# Side-chain changes in a minibinder against a rosid Rif1 domain protein

The target, a telomere-associated protein Rif1 N-terminal domain-containing protein from rosids (possibly one domain of it): MKTLITSNTKLNKSLGYSSLLNYQEQCSNSPPSLHALAESSCSFLHLIIADVSDDDEEIAAQALKCLGFMIYHPSIVATIPGENAKMVLESLAKHIIATKMKSICNLGVWCISVQQIEASVLAAHSNSLLQAVVHALDNPIGSLSTTFEAMQVSSF

The starting design, a 65-residue minibinder: NIEEMIKEIREELKELIEEIVKIASKVDPDDESEAFKEFLEQLRILFMLEELLYLLEEELEEEEN

Predicted starting complex, target first:
Amino acid sequence: MKTLITSNTKLNKSLGYSSLLNYQEQCSNSPPSLHALAESSCSFLHLIIADVSDDDEEIAAQALKCLGFMIYHPSIVATIPGENAKMVLESLAKHIIATKMKSICNLGVWCISVQQIEASVLAAHSNSLLQAVVHALDNPIGSLSTTFEAMQVSSF
Amino acid sequence: NIEEMIKEIREELKELIEEIVKIASKVDPDDESEAFKEFLEQLRILFMLEELLYLLEEELEEEEN
């Protein structure tokens, strides 16, 4: 997974992210598997953050789906150092505003809605997160249900 | 019927979006306040309603076919 995600080719990156998404989905129903995944998650985090800004909609969407999973589960998010959690929040706020792709904007907001990051870290970024969400909600656009179908992430 | 349910949820979504924007204007970014926690909770409700809307729209499509 990690080797494919570091690839410069779209095909290899997409295969890497598809494998990671499938593994995350398998782990979601098993607390021991979530803990094992949590121990390796930090090694993927920088790669995922970099790919959120990818020009290819599929790659950016896959990166955001993986990111949302990592910050949703308390056992995984607890393994993320505070410095890396800050990087996640900064990236989300920045790319929600900067992206021209509505699906990426909505997936970014979804990440903010599901995150379980520590309150002290959130407080330092609350203003930028608020502005990003307001920007996304003011954006004139296609159905959120279409974006939600592309997400295929909610079993919550 | 399903079409009326979809219409009602779309109206609720519109009202919820307006409320989220109002809450956002009142949150003090330098304070871990209940207002910011309320904002996040309303945002979660928004995505729950969008999921429900998606499922109802799929159900309506199946009935028409």

The site was a largely helical surface, with nonpolar target residues such as V109, W110, L130, V133, L137 and F148 set among polar ones such as S113, S126 and N127. The binder laid its second helix along it, while its first helix reached L137. Residues numbered above 100 belong to the target, and the rest to the binder.

All structures here were computer models, and every effect on binding was predicted from them, not measured. Each design was compared with the best so far, called the working design.

## Design 1: E51→M

Binder E51, on the second helix, lay against target F148. With methionine there, the binder was predicted to underperform the starting design. No reliable pose emerged, so it was unclear why a greasier side chain did not suit this aromatic neighbor.

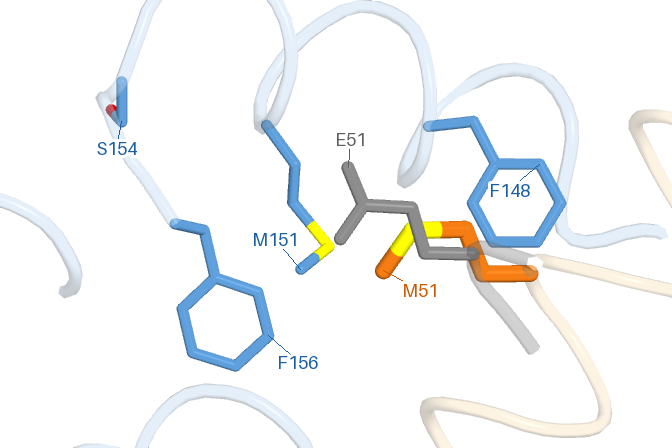
E51→M near target F148 and M151, with the old side chain gray, the new one orange and target residues blue. Only one of the repeated predictions is pictured each time, with dashes for its possible hydrogen bonds; only those that persist from model to model count as bonds in the text.

## Design 2: A24→N

Binder A24, on the first helix, just grazed target L130 and V134. The computed verdict on asparagine was a loss. The model could not place this binder confidently, but a larger, polar group plausibly fitted badly beside two aliphatic side chains.

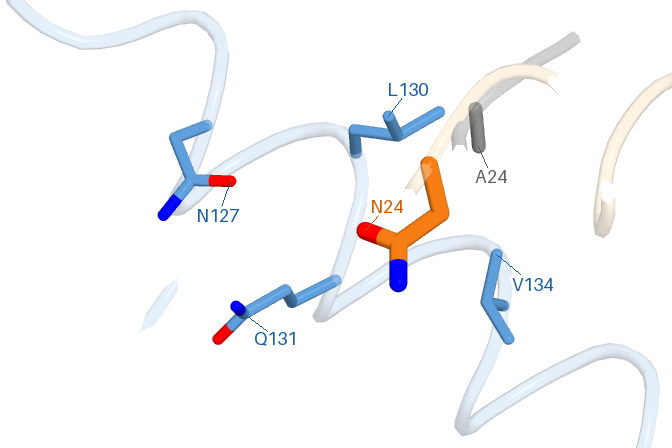
A24→N with target L130, Q131 and V134.

## Design 3: E32→A

Binder E32, early in the second helix, rested on target A123. With alanine, predicted affinity went up, and this became the working design. A32 sat against target S126 and N127, while binder P29 lost its contact with N127. Removing a long, charged side chain probably let this end of the helix settle differently against the target.

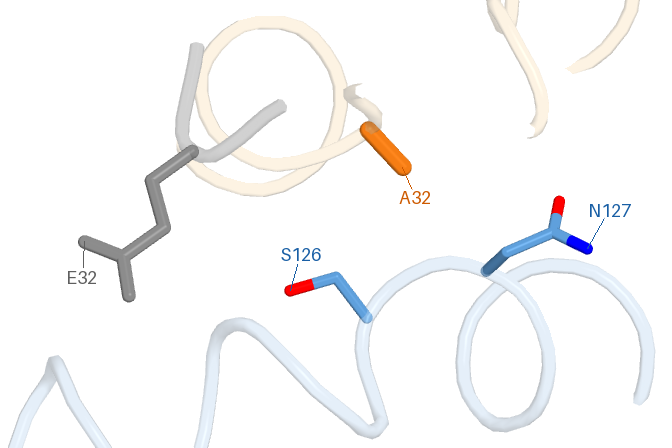
E32→A with target S126 and N127, the old binder superposed on the new pose.

## Design 4: L40→R

Binder L40, on the second helix, touched target I112. Carrying arginine, the modelled complex appeared less stable than the working design's. Yet R40 lay against S113 and hydrogen-bonded to the backbone of S113, V114 and Q115, and binder F36 picked up I112. The contacts did not explain the loss, though burying a guanidinium group may have cost more than those bonds repaid.

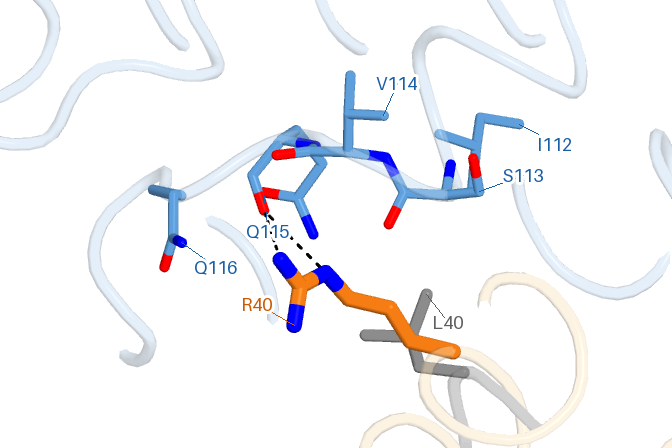
L40→R beside the target stretch from I112 to Q116.

## Design 5: F36→L and R44→L

Both mutations fell on the second helix, where F36 nestled among target L122, S126, L129 and L130, and R44 hydrogen-bonded to the backbone of target S113. The double mutant was predicted to bind far more weakly than the working design and gave no trustworthy pose. A broad aromatic contact and a polar anchor had been changed together, so this design alone could not apportion the blame.

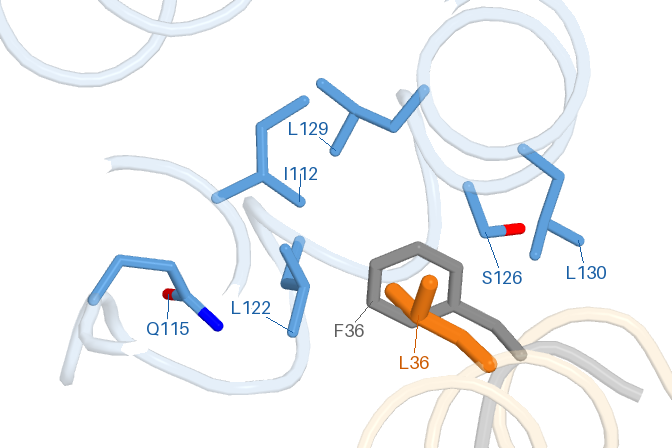
F36→L among target L122, S126, L129 and L130.

## Design 6: F36→L

Here leucine alone replaced the ring that lay among target L122, S126, L129 and L130. The calculation returned a loss, though milder than the double mutant's. L36 kept the other neighbors but missed L129, and binder A32 came away from S126 and N127. The smaller side chain apparently filled the hollow less well in this setting, and the comparison suggested that R44→L had added damage.

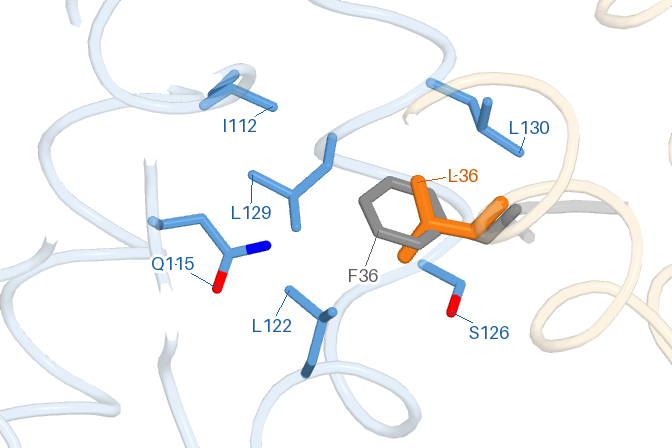
F36→L with target I112, L122, L129 and L130.

## Design 7: L55→M

Binder L55, late in the second helix, had no lasting contact with the target. With methionine, predicted affinity stayed about level. M55 found no partner either, as one might expect from exchanging similar side chains outside the interface. The working design kept leucine.

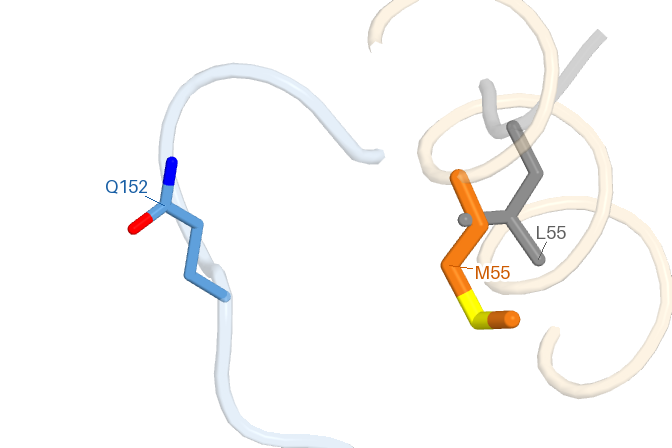
L55→M with target Q152.

## Design 8: A24→L

Binder A24 lightly brushed target L130, Q131 and V134. With leucine in its place, the computed complex appeared far less stable, and no dependable pose was found. Since polar asparagine and nonpolar leucine had both lost ground, size was the likelier problem: there seemed to be little room beyond a methyl group.

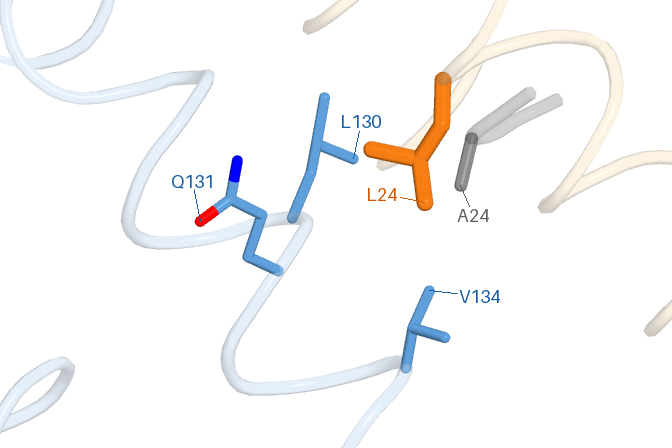
A24→L facing target L130, Q131 and V134.

## Design 9: F36→Y

Tyrosine added a hydroxyl to the binder ring held by target L122, S126, L129 and L130. This binder was predicted to fall far short of the working design. Its pose was uncertain, so I could only infer that the hydroxyl was crowded or stranded without a partner among the leucines.

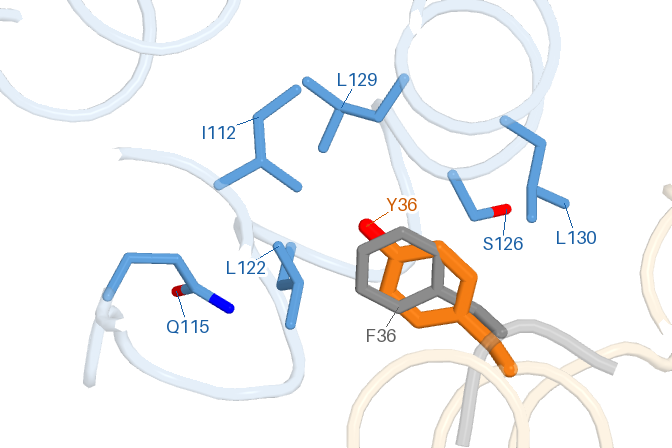
F36→Y among target L122, S126, L129 and L130.

## Design 10: D30→Q and F39→V

Binder D30, near the start of the second helix, made no steady target contact, whereas F39 pressed on target L130 and V133. The predicted result was a large gain, and both mutations entered the working design.

Q30 remained off the interface, and V39 touched only L130. Elsewhere, binder V21 reached target L137 and F36 reached I112, while L43 left S113. Losing the bulky ring may have let the helices seat better, but removing the charge at position 30 could also have mattered, and neither mutation was tried alone.

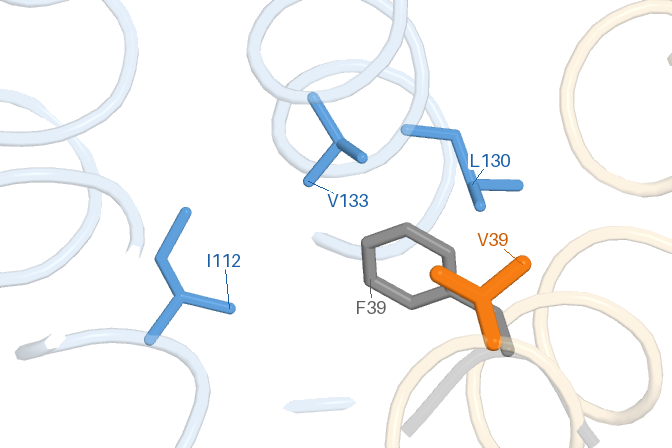
F39→V with target I112, L130 and V133.

## Design 11: E51→R

This mutation reversed the charge on the binder residue lying against target F148. Predicted affinity was essentially flat, and the working design kept glutamate. R51 held no steady contact, while binder R44 gained a hydrogen bond to the Q115 backbone. The negative charge thus seemed dispensable. Given the earlier loss with methionine, the position may simply prefer a hydrophilic residue, although the backgrounds differed.

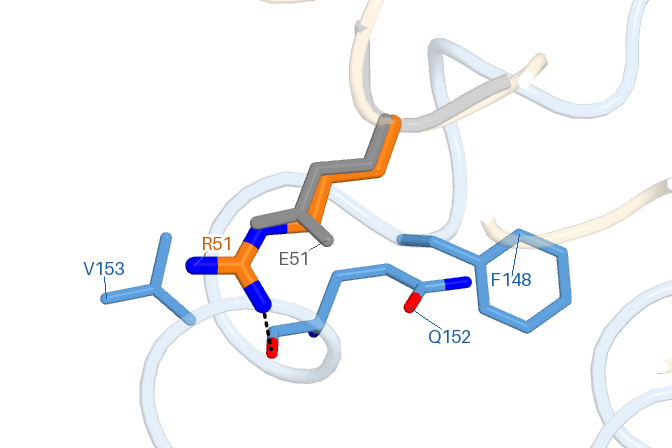
E51→R near target F148, Q152 and V153.

## Design 12: L40→K

Binder L40 now rested on target S113. With lysine, the modelled complex appeared more stable, and the mutation was carried forward. K40 lay along S113 and Q115 and hydrogen-bonded to the Q115 backbone. Binder L43 regained S113, while R44 lost its hydrogen bond there.

A slender chain ending in an amine may suit this backbone edge better than arginine's broad head. Arginine had been tried before the mutations at 30 and 39, however, so the comparison was imperfect.

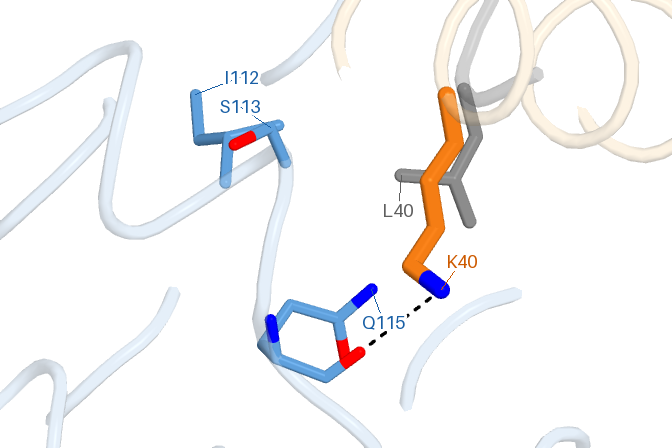
L40→K with target I112, S113 and Q115.

## Design 13: E12→Q

Binder E12 sat on the first helix, clear of the target. The glutamine version was predicted to match the working design and was not kept. Q12 touched nothing on the target either, so the charge there probably mattered little.

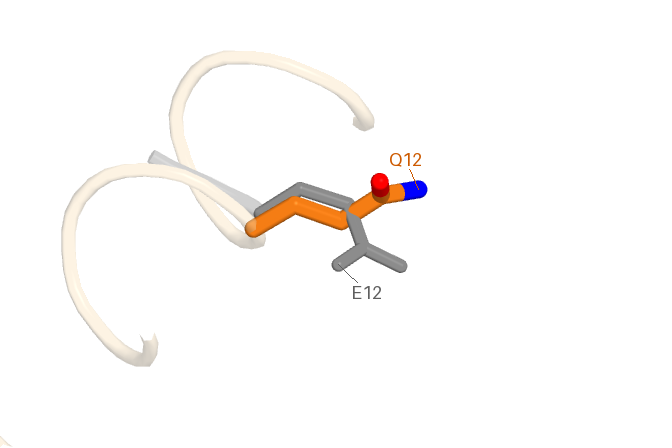
E12→Q, with no target residue close enough to draw.

## Design 14: S25→R

Binder S25, toward the end of the first helix, only skimmed target V134. The computed verdict on arginine was neutral, and serine stayed. R25 leaned on V134 and formed a salt bridge with target D138, but binder E51 lost F148 and Y54 lost E149. Gains at one end may have been offset at the other, and exposed salt bridges often contribute little.

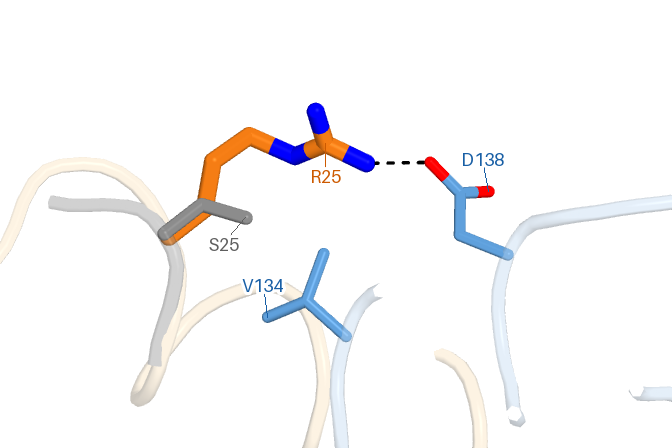
S25→R with target V134 and D138.

## Design 15: S25→R and F36→L

This design paired arginine at binder S25, beside target V134, with leucine at F36, whose ring now touched I112, L122, S126, L129 and L130. Predicted affinity hardly moved, and neither mutation was adopted.

R25 again met V134 and D138. L36 missed I112, and binder S33 and K40 lost their packing on A123 and Q115, respectively. Unlike in design 6, though, leucine held on to L129, which may be why it was tolerated here.

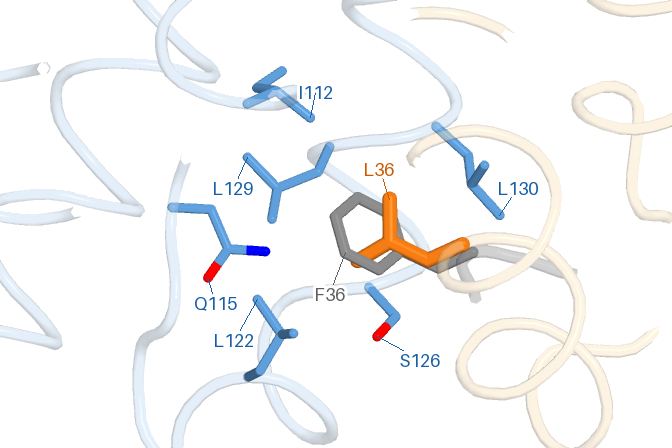
F36→L with target I112, L122, S126, L129 and L130.

## Design 16: S33→A and F36→L

Binder S33, on the second helix, lay against target A123, a turn from F36 in its hollow. Carrying alanine and leucine at these positions, the modelled complex appeared about as stable as the working design's, which stood unchanged.

A33 kept A123, L36 retained all the ring's neighbors except I112, and binder K40 no longer packed against Q115. With leucine tolerated alongside two different mutations, the changes made since design 6 had probably eased the need for a ring.

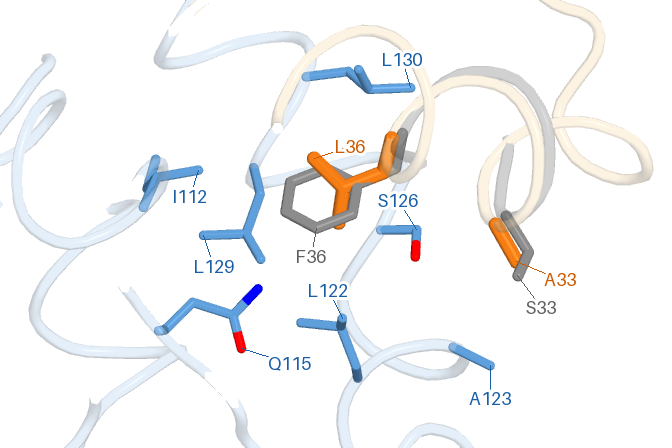
F36→L and S33→A with target L122, A123, L129 and L130.

## What this target wants from a binder

The best overall was design 12, carrying D30→Q, E32→A, F39→V and L40→K. It had a confidently modelled interface and was predicted to bind far better than the start.

Its sequence: NIEEMIKEIREELKELIEEIVKIASKVDPQDASEAFKEVKEQLRILFMLEELLYLLEEELEEEEN

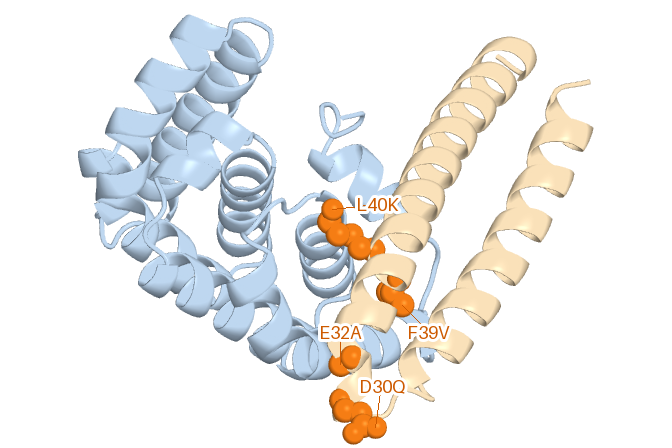
The final complex, target pale blue and binder pale orange, with side chains that differ from the start as orange spheres.

The predictions favored a nonpolar stripe along the binder's second helix. F36 filled the hollow around target I112, L122, L129 and L130, where leucine was at best equivalent and tyrosine fared much worse. Binder L43 and F47 covered the region of V109, W110 and S113, L46 met L144, Y54 met F148, and I20 and V21 rested on L137. These latter positions were never varied, so only their modelled contacts spoke for them.

Where the binder came close, the models preferred small side chains: alanine at 24 against target L130, alanine at 32 against S126 and N127, and valine at 39, though only as tested with Q30. Along target S113 and Q115 they favored lysine at 40, with arginine retained at 44. Near F148, position 51 accepted either charge.

The predictions argued against bulk at 24, a hydroxyl on the ring at 36, methionine at 51, and probably arginine at 40 and leucine at 44. Extra hydrogen bonds or a salt bridge did not by themselves improve computed binding, nor did conservative swaps at 12 and 55, away from the target.